# Redesigning an antibody Fv against a FliG C-terminal domain protein

The target was a flagellar motor switch protein FliG C-terminal domain-containing protein from the FCB group.

Target sequence: MSLPIHLSTFGDIANLDDDQVKEIIARVGRDDLTVALKAASEPVKDKVLGNMSEEERHALTQYMEYLGPMLLTEVEVVQLQIINKFKDGPGNDEFV

Starting VH and VL, each numbered sequentially: VH: EVQLVQSGAEVKKPGSSVKVSCKASGGTFRSSAISWVRQAPGQGLEWMGAIPPLSGKANYAQKFQGRVTITADESTSTAYMELSSLRSEDTAVYYCARNRPSKQTLKYWGQGTLVTVSS VL: NFMLTQPHSVSESPGKTVTISCTRSSGSIGSDGVQWYQQRPGSAPTTVIYENNERPSGVPDRFSGSIDSSSNSASLTISGLKTEDEADYYCQSFDFSTIQIIFGGGTKLTVL

All structures and outcomes here were predicted by computation, and none was tested experimentally.

## Design 1

The model output for VH Q104F + VL G33Y was impaired binding, so the starting antibody remained the baseline. VH Gln104 had hydrogen-bonded to target Tyr63, whereas phenylalanine only rested against it. VL Tyr33 reached target Gly29, where glycine had made no lasting contact. Neither change could be blamed individually.

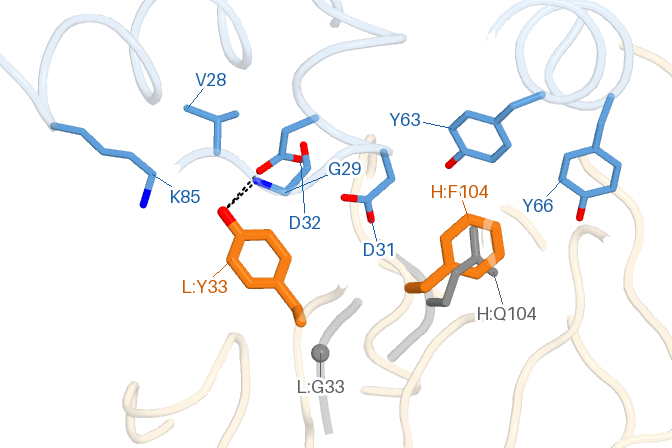
VH Q104F + VL G33Y near target Gly29 and Tyr63, with old side chains gray, new ones orange and target residues blue. These views use one predicted model apiece and draw its polar contacts as dashes; the text goes by what most predictions agree on, which may be fewer bonds.

## Design 2

Carrying VH S102H + VL G33Y + VL F96I, the antibody was predicted to bind better than the baseline and replaced it. In a shifted pose, VL Tyr33 lay against target Val28, Gly29, Asp31 and Asp32, hydrogen-bonding to Asp32 and the Gly29 backbone. A ring tipped with a hydroxyl plausibly suited this mix of exposed backbone and acidic side chains.

VH His102 kept serine's contact with target Val35 and added Leu67, Val78 and a backbone hydrogen bond to Tyr63. VL Ile96 retained target Arg30 and Tyr63 but lost Ala59 and Leu60. The gain could be credited only to the combination.

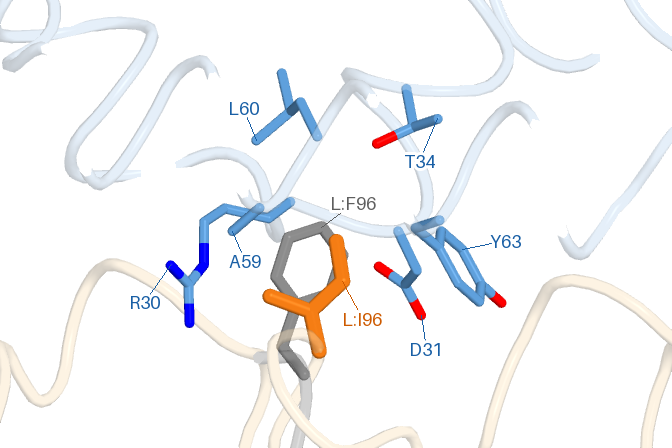
VL F96I beside target Arg30, Ala59, Leu60 and Tyr63.

## Design 3

Basically, VH N59D + VL Y33P + VL F94D pushed predicted binding sharply downward, and the baseline stayed. No reliable pose emerged, so the new contacts were unknown. Proline could not supply the ring or hydroxyl of VL Tyr33, and the aspartates put charge where VH Asn59 and VL Phe94 had met target Tyr66 and Tyr63, respectively. Any of these might have hurt.

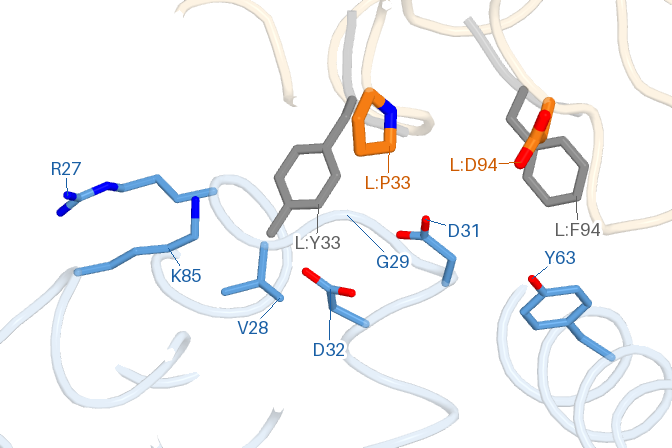
VL Y33P + VL F94D with target Gly29, Asp32 and Tyr63.

## Design 4

For VL G30V + D32E + Y33F, the model indicated severely impaired binding, and the changes were dropped. VL Val30 found no stable partner, while VL Glu32 preserved the salt bridge to target Arg30. VL Phe33 touched only target Gly29 and made neither of tyrosine's hydrogen bonds. The missing hydroxyl was a likely contributor, though it was not tested alone.

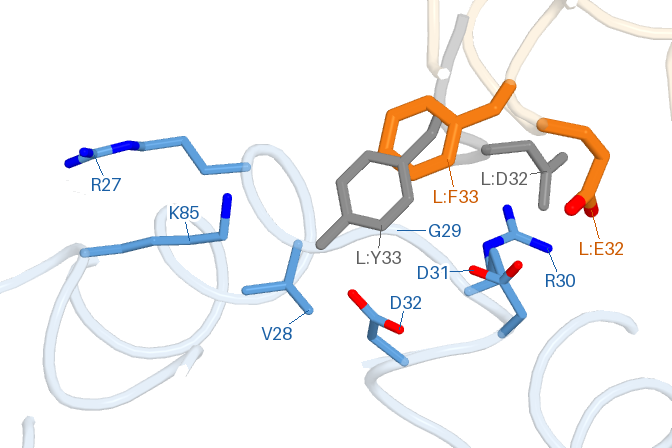
VL D32E + Y33F near target Gly29, Arg30 and Asp32.

## Design 5

With VL Y33W + I96R + I99Q, the antibody was expected to bind far worse than the baseline, which was kept. The pose was too uncertain to interpret. VL Ile96 had contacted target Arg30 and Tyr63, so arginine there may have brought charge repulsion. Glutamine made the contact between VL position 99 and target Tyr66 potentially less hydrophobic, and tryptophan lacked the hydroxyl of VL Tyr33.

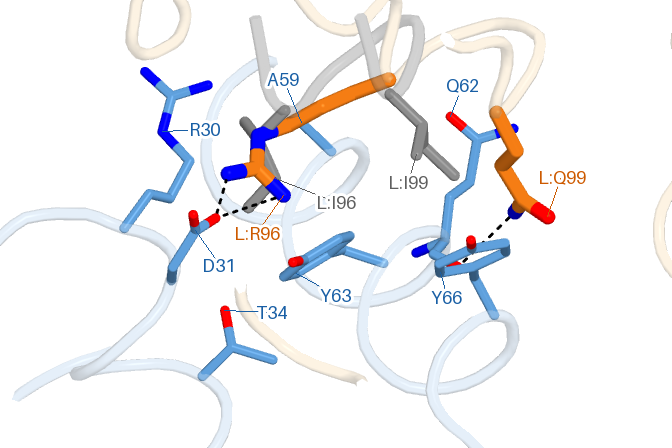
VL I96R + I99Q with target Arg30, Tyr63 and Tyr66.

## Design 6

VH N99S + H102S left computed binding essentially where it was, and the baseline stood. VH position 99 had no persistent target contact as either residue. VH Ser102 kept target Val35 but gave up Leu67, Val78 and the backbone bond to Tyr63. Meanwhile, VH Arg100 formed a salt bridge with target Glu74. Either histidine's extra contacts were worth little or gains elsewhere offset their loss.

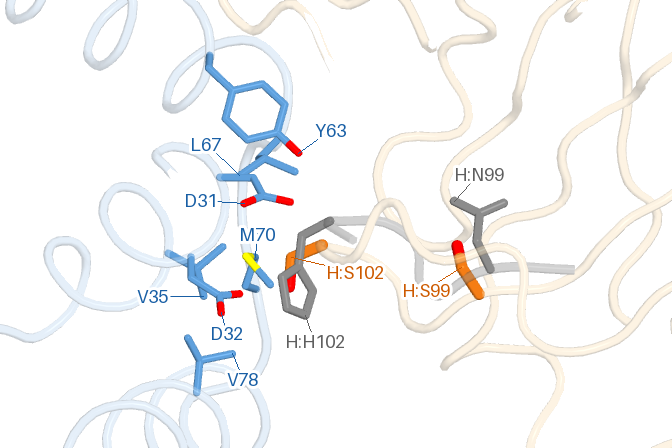
VH N99S + H102S with target Val35, Tyr63, Leu67 and Val78.

## Design 7

The model's verdict on VL G30W was weaker binding, so it was not kept. VL Gly30 had brushed target Ile25, Ala26 and Val28, yet the much larger tryptophan only grazed Ala26. VL Tyr33 also lost target Val28, and VL Glu51 lost its salt bridge to target Lys85. This loop may have needed glycine's small size or flexibility, a reading that also fitted the valine in design 4.

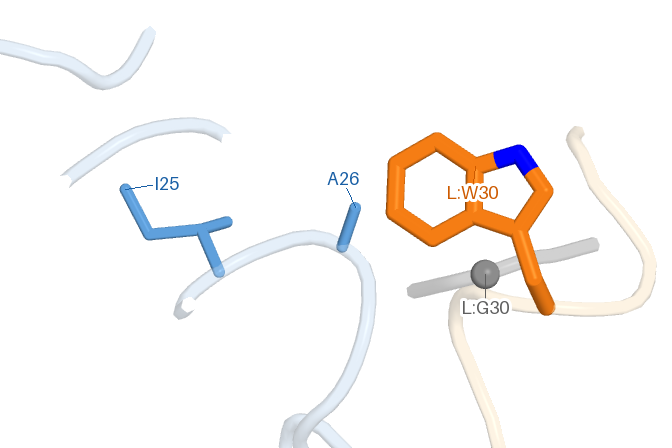
VL G30W beside target Ile25 and Ala26.

## Design 8

Carrying VH H102A, the antibody bound better in the prediction and became the baseline. Of histidine's contacts, alanine retained only target Val35, while neighboring VH Lys103 gained packing against target Asp32. Fewer contacts at a position thus did not mean a poorer design. A methyl group may have fitted this largely hydrophobic patch without the cost of burying polar histidine or serine.

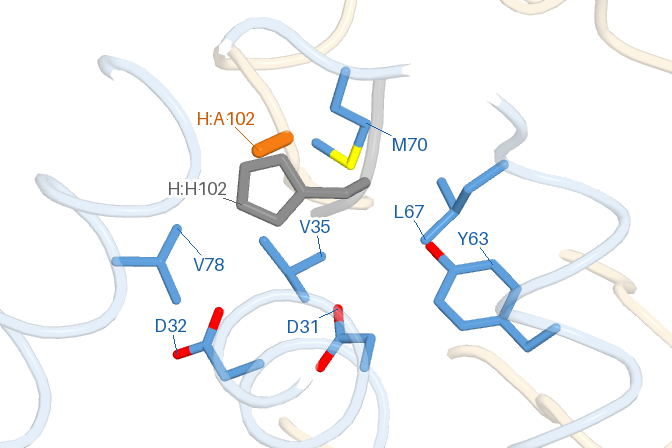
VH H102A near target Val35, Tyr63, Leu67 and Val78.

## Design 9

VH K107L + VL P56F pushed predicted binding upward, and both changes entered the baseline. Neither position had a steady hold on the target before or after, so direct contacts did not explain the gain. Elsewhere, VH Pro101 met target Glu74, and VH Gln104 traded its hydrogen bond to target Tyr63 for packing against Tyr63 and Leu67. An indirect adjustment of this VH loop was one possible cause.

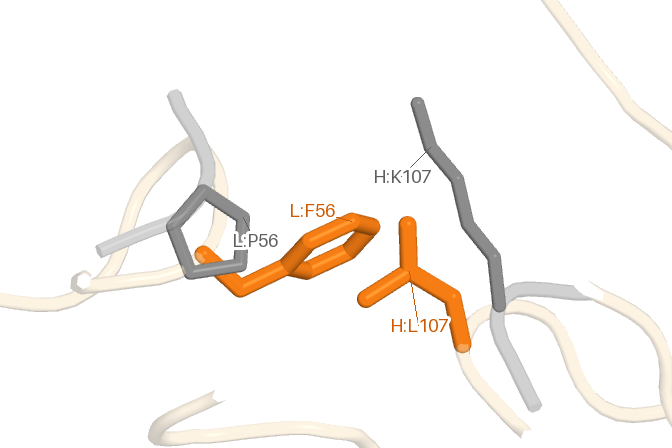
VH K107L + VL P56F, with no target residue close enough to be drawn.

## Design 10

Modelling VH R30L + VL Y33Q gave greatly impaired binding, leaving the baseline in place. Leucine lost the faint contact between VH Arg30 and target Leu71. VL Gln33 merely skimmed target Asp31 and Asp32, reproducing neither tyrosine's packing nor its hydrogen bonds. Polarity without the ring seemed insufficient, although the VH change could have contributed.

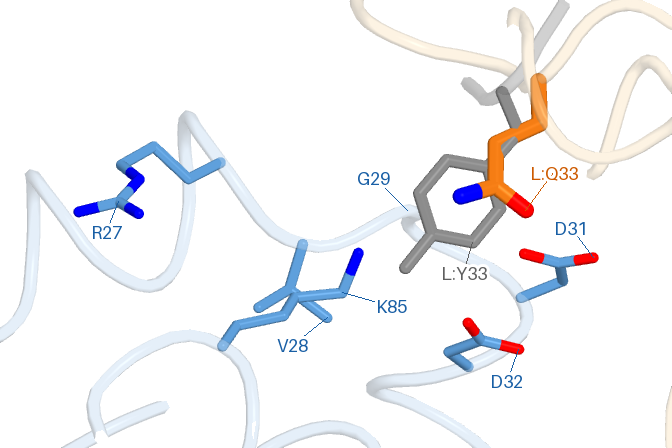
VL Y33Q beside target Gly29, Asp31 and Asp32.

## Design 11

Bearing VL S97F + T98V, the antibody was predicted to bind worse than the baseline and was set aside. VL Ser97 had lightly touched target Ala59 and Gln62, whereas phenylalanine spread across Arg30, Glu55, Glu56 and Ala59. VL position 98 still made no stable contact. Covering charged residues with a nonpolar ring may have been costly, as may the loss of the salt bridge from VL Asp95 to target Arg30.

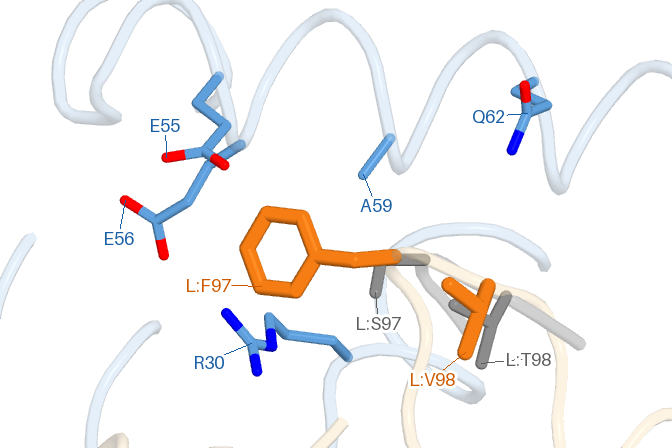
VL S97F + T98V with target Arg30, Glu55, Glu56 and Ala59.

## Design 12

Basically, VL S97Q + I99F moved modelled binding neither up nor down, so the baseline was retained. VL Gln97 remained at the fringe, near target Glu55 and Ala59. VL Phe99 kept isoleucine's contacts with target Tyr63 and Tyr66 and added Gln62, but the VL Asp95 salt bridge again disappeared. The two target tyrosines appeared to accept either hydrophobic partner.

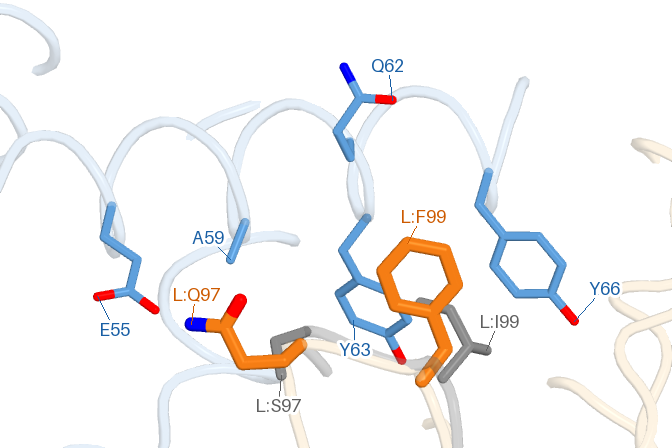
VL S97Q + I99F near target Ala59, Gln62, Tyr63 and Tyr66.

## Design 13

The model output for VH P101I + A102G + Q104L was reduced binding, and the baseline held. VH Ile101 still met target Glu74, and VH Gly102 exchanged alanine's light contacts for a backbone hydrogen bond to target Tyr63. VH Leu104 leaned on target Tyr66 instead of Tyr63 and Leu67, while VH Lys103 lost its hydrogen bond to target Gln81. Removing proline and adding glycine may have loosened the loop, but the effects could not be separated.

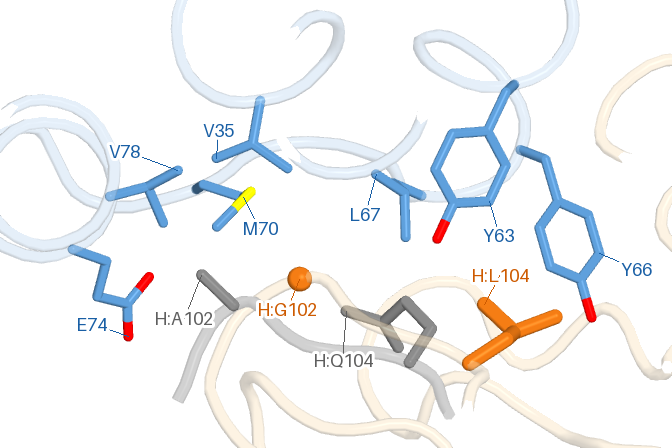
VH A102G + Q104L with target Val35, Tyr63, Tyr66 and Leu67.

## Design 14

With VL Y33A alone, the antibody was computed to bind far worse than the baseline, and the change was discarded. Alanine lost the packing against target Val28, Gly29 and Asp32, along with the hydrogen bonds. The pose shifted, and VH Lys103 and Gln104 lost contacts too. This single change isolated the importance of VL Tyr33, which probably helped position the whole antibody.

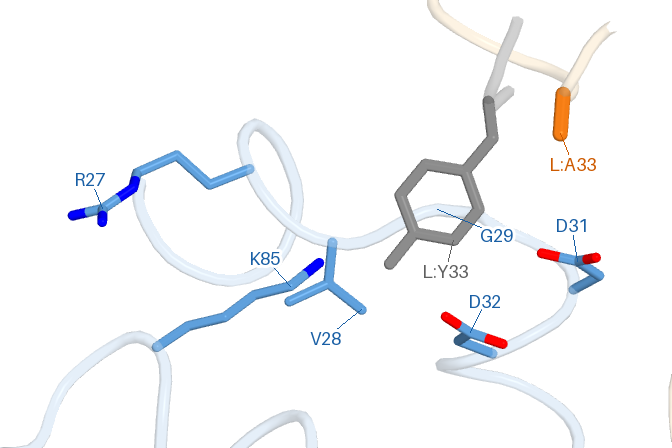
VL Y33A beside target Val28, Gly29 and Asp32.

## Design 15

VL S31N drove predicted binding steeply downward and was not carried forward. Asparagine kept both serine's packing against target Arg30 and the hydrogen bond between their backbones, so its own contacts did not explain the drop. Nearby, VL Tyr33 lost target Val28 and VL Asp95 lost its salt bridge to target Arg30, suggesting that the larger side chain disturbed its neighbors.

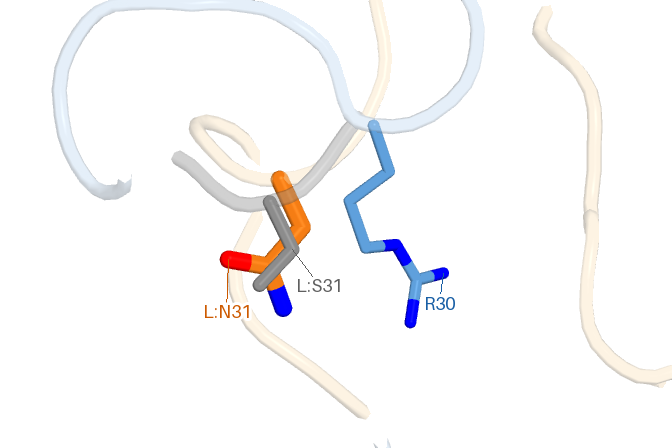
VL S31N next to target Arg30.

## Design 16

For VL Y33G + I96F, the model returned much weaker binding, and the baseline was unchanged. VL Gly33 kept none of tyrosine's contacts, and the pose moved. VL Phe96 retained target Arg30, Ala59, Leu60 and Tyr63, losing only Asp31. Given design 14, removing the tyrosine was the likelier cause.

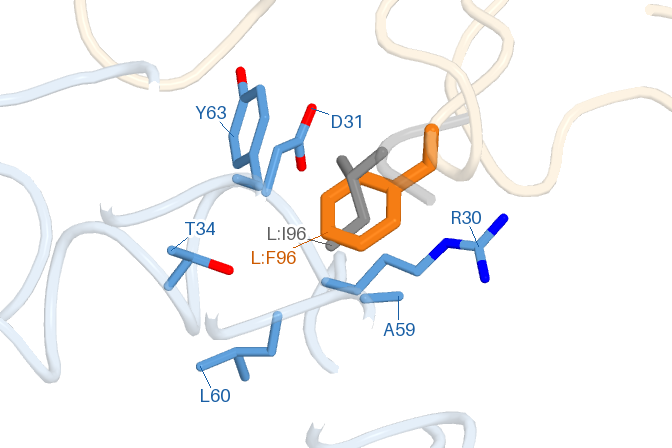
VL I96F among target Arg30, Asp31, Ala59, Leu60 and Tyr63.

## The final design and what the predictions favored

Design 9 was the best overall, with a confidently modelled interface and far better predicted binding than the start. Its net changes were VH S102A + K107L and VL G33Y + P56F + F96I.

Final sequence: VH: EVQLVQSGAEVKKPGSSVKVSCKASGGTFRSSAISWVRQAPGQGLEWMGAIPPLSGKANYAQKFQGRVTITADESTSTAYMELSSLRSEDTAVYYCARNRPAKQTLLYWGQGTLVTVSS VL: NFMLTQPHSVSESPGKTVTISCTRSSGSIGSDYVQWYQQRPGSAPTTVIYENNERFSGVPDRFSGSIDSSSNSASLTISGLKTEDEADYYCQSFDISTIQIIFGGGTKLTVL

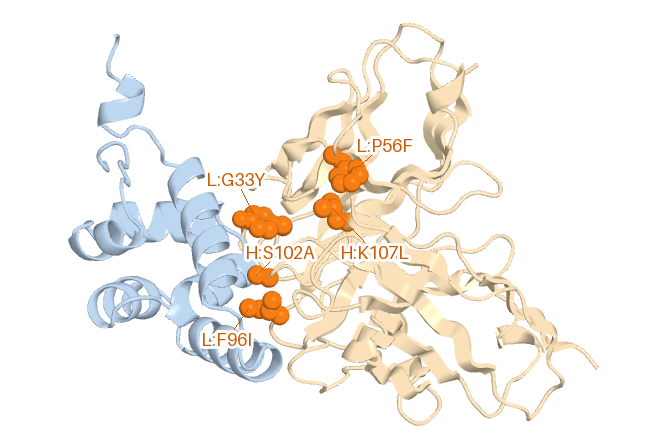
The whole final complex, with the target pale blue, the antibody pale orange and side chains that differ from the start as orange spheres.

Above all, the predictions favored tyrosine at VL position 33, offering both a ring and hydrogen bonds to the target stretch from Val28 to Asp32. Every design that replaced it fared far worse, although adding it did not guarantee a gain, as design 1 showed. Beside it, they favored small VL Gly30 and Ser31, with acidic VL Asp32 and Asp95 pairing with target Arg30.

Target Tyr63 and Tyr66 were served by hydrophobic side chains, with VL Phe94 and Ile96 on the former and VL Ile99 on both. In VH, the preferred loop combined Pro101, a compact Ala102 and Gln104 with Lys103, whose positive side chain reached target Asp32 and Gln81. VH Leu107 and VL Phe56 were favored as a pair despite lacking direct contacts.

The predictions argued against enlarging VL positions 30 and 31. More tentatively, because those changes came in groups, they also disfavored charge at VL 94 or 96, an aromatic ring at VL 97 and hydrophobic replacements for VH Gln104.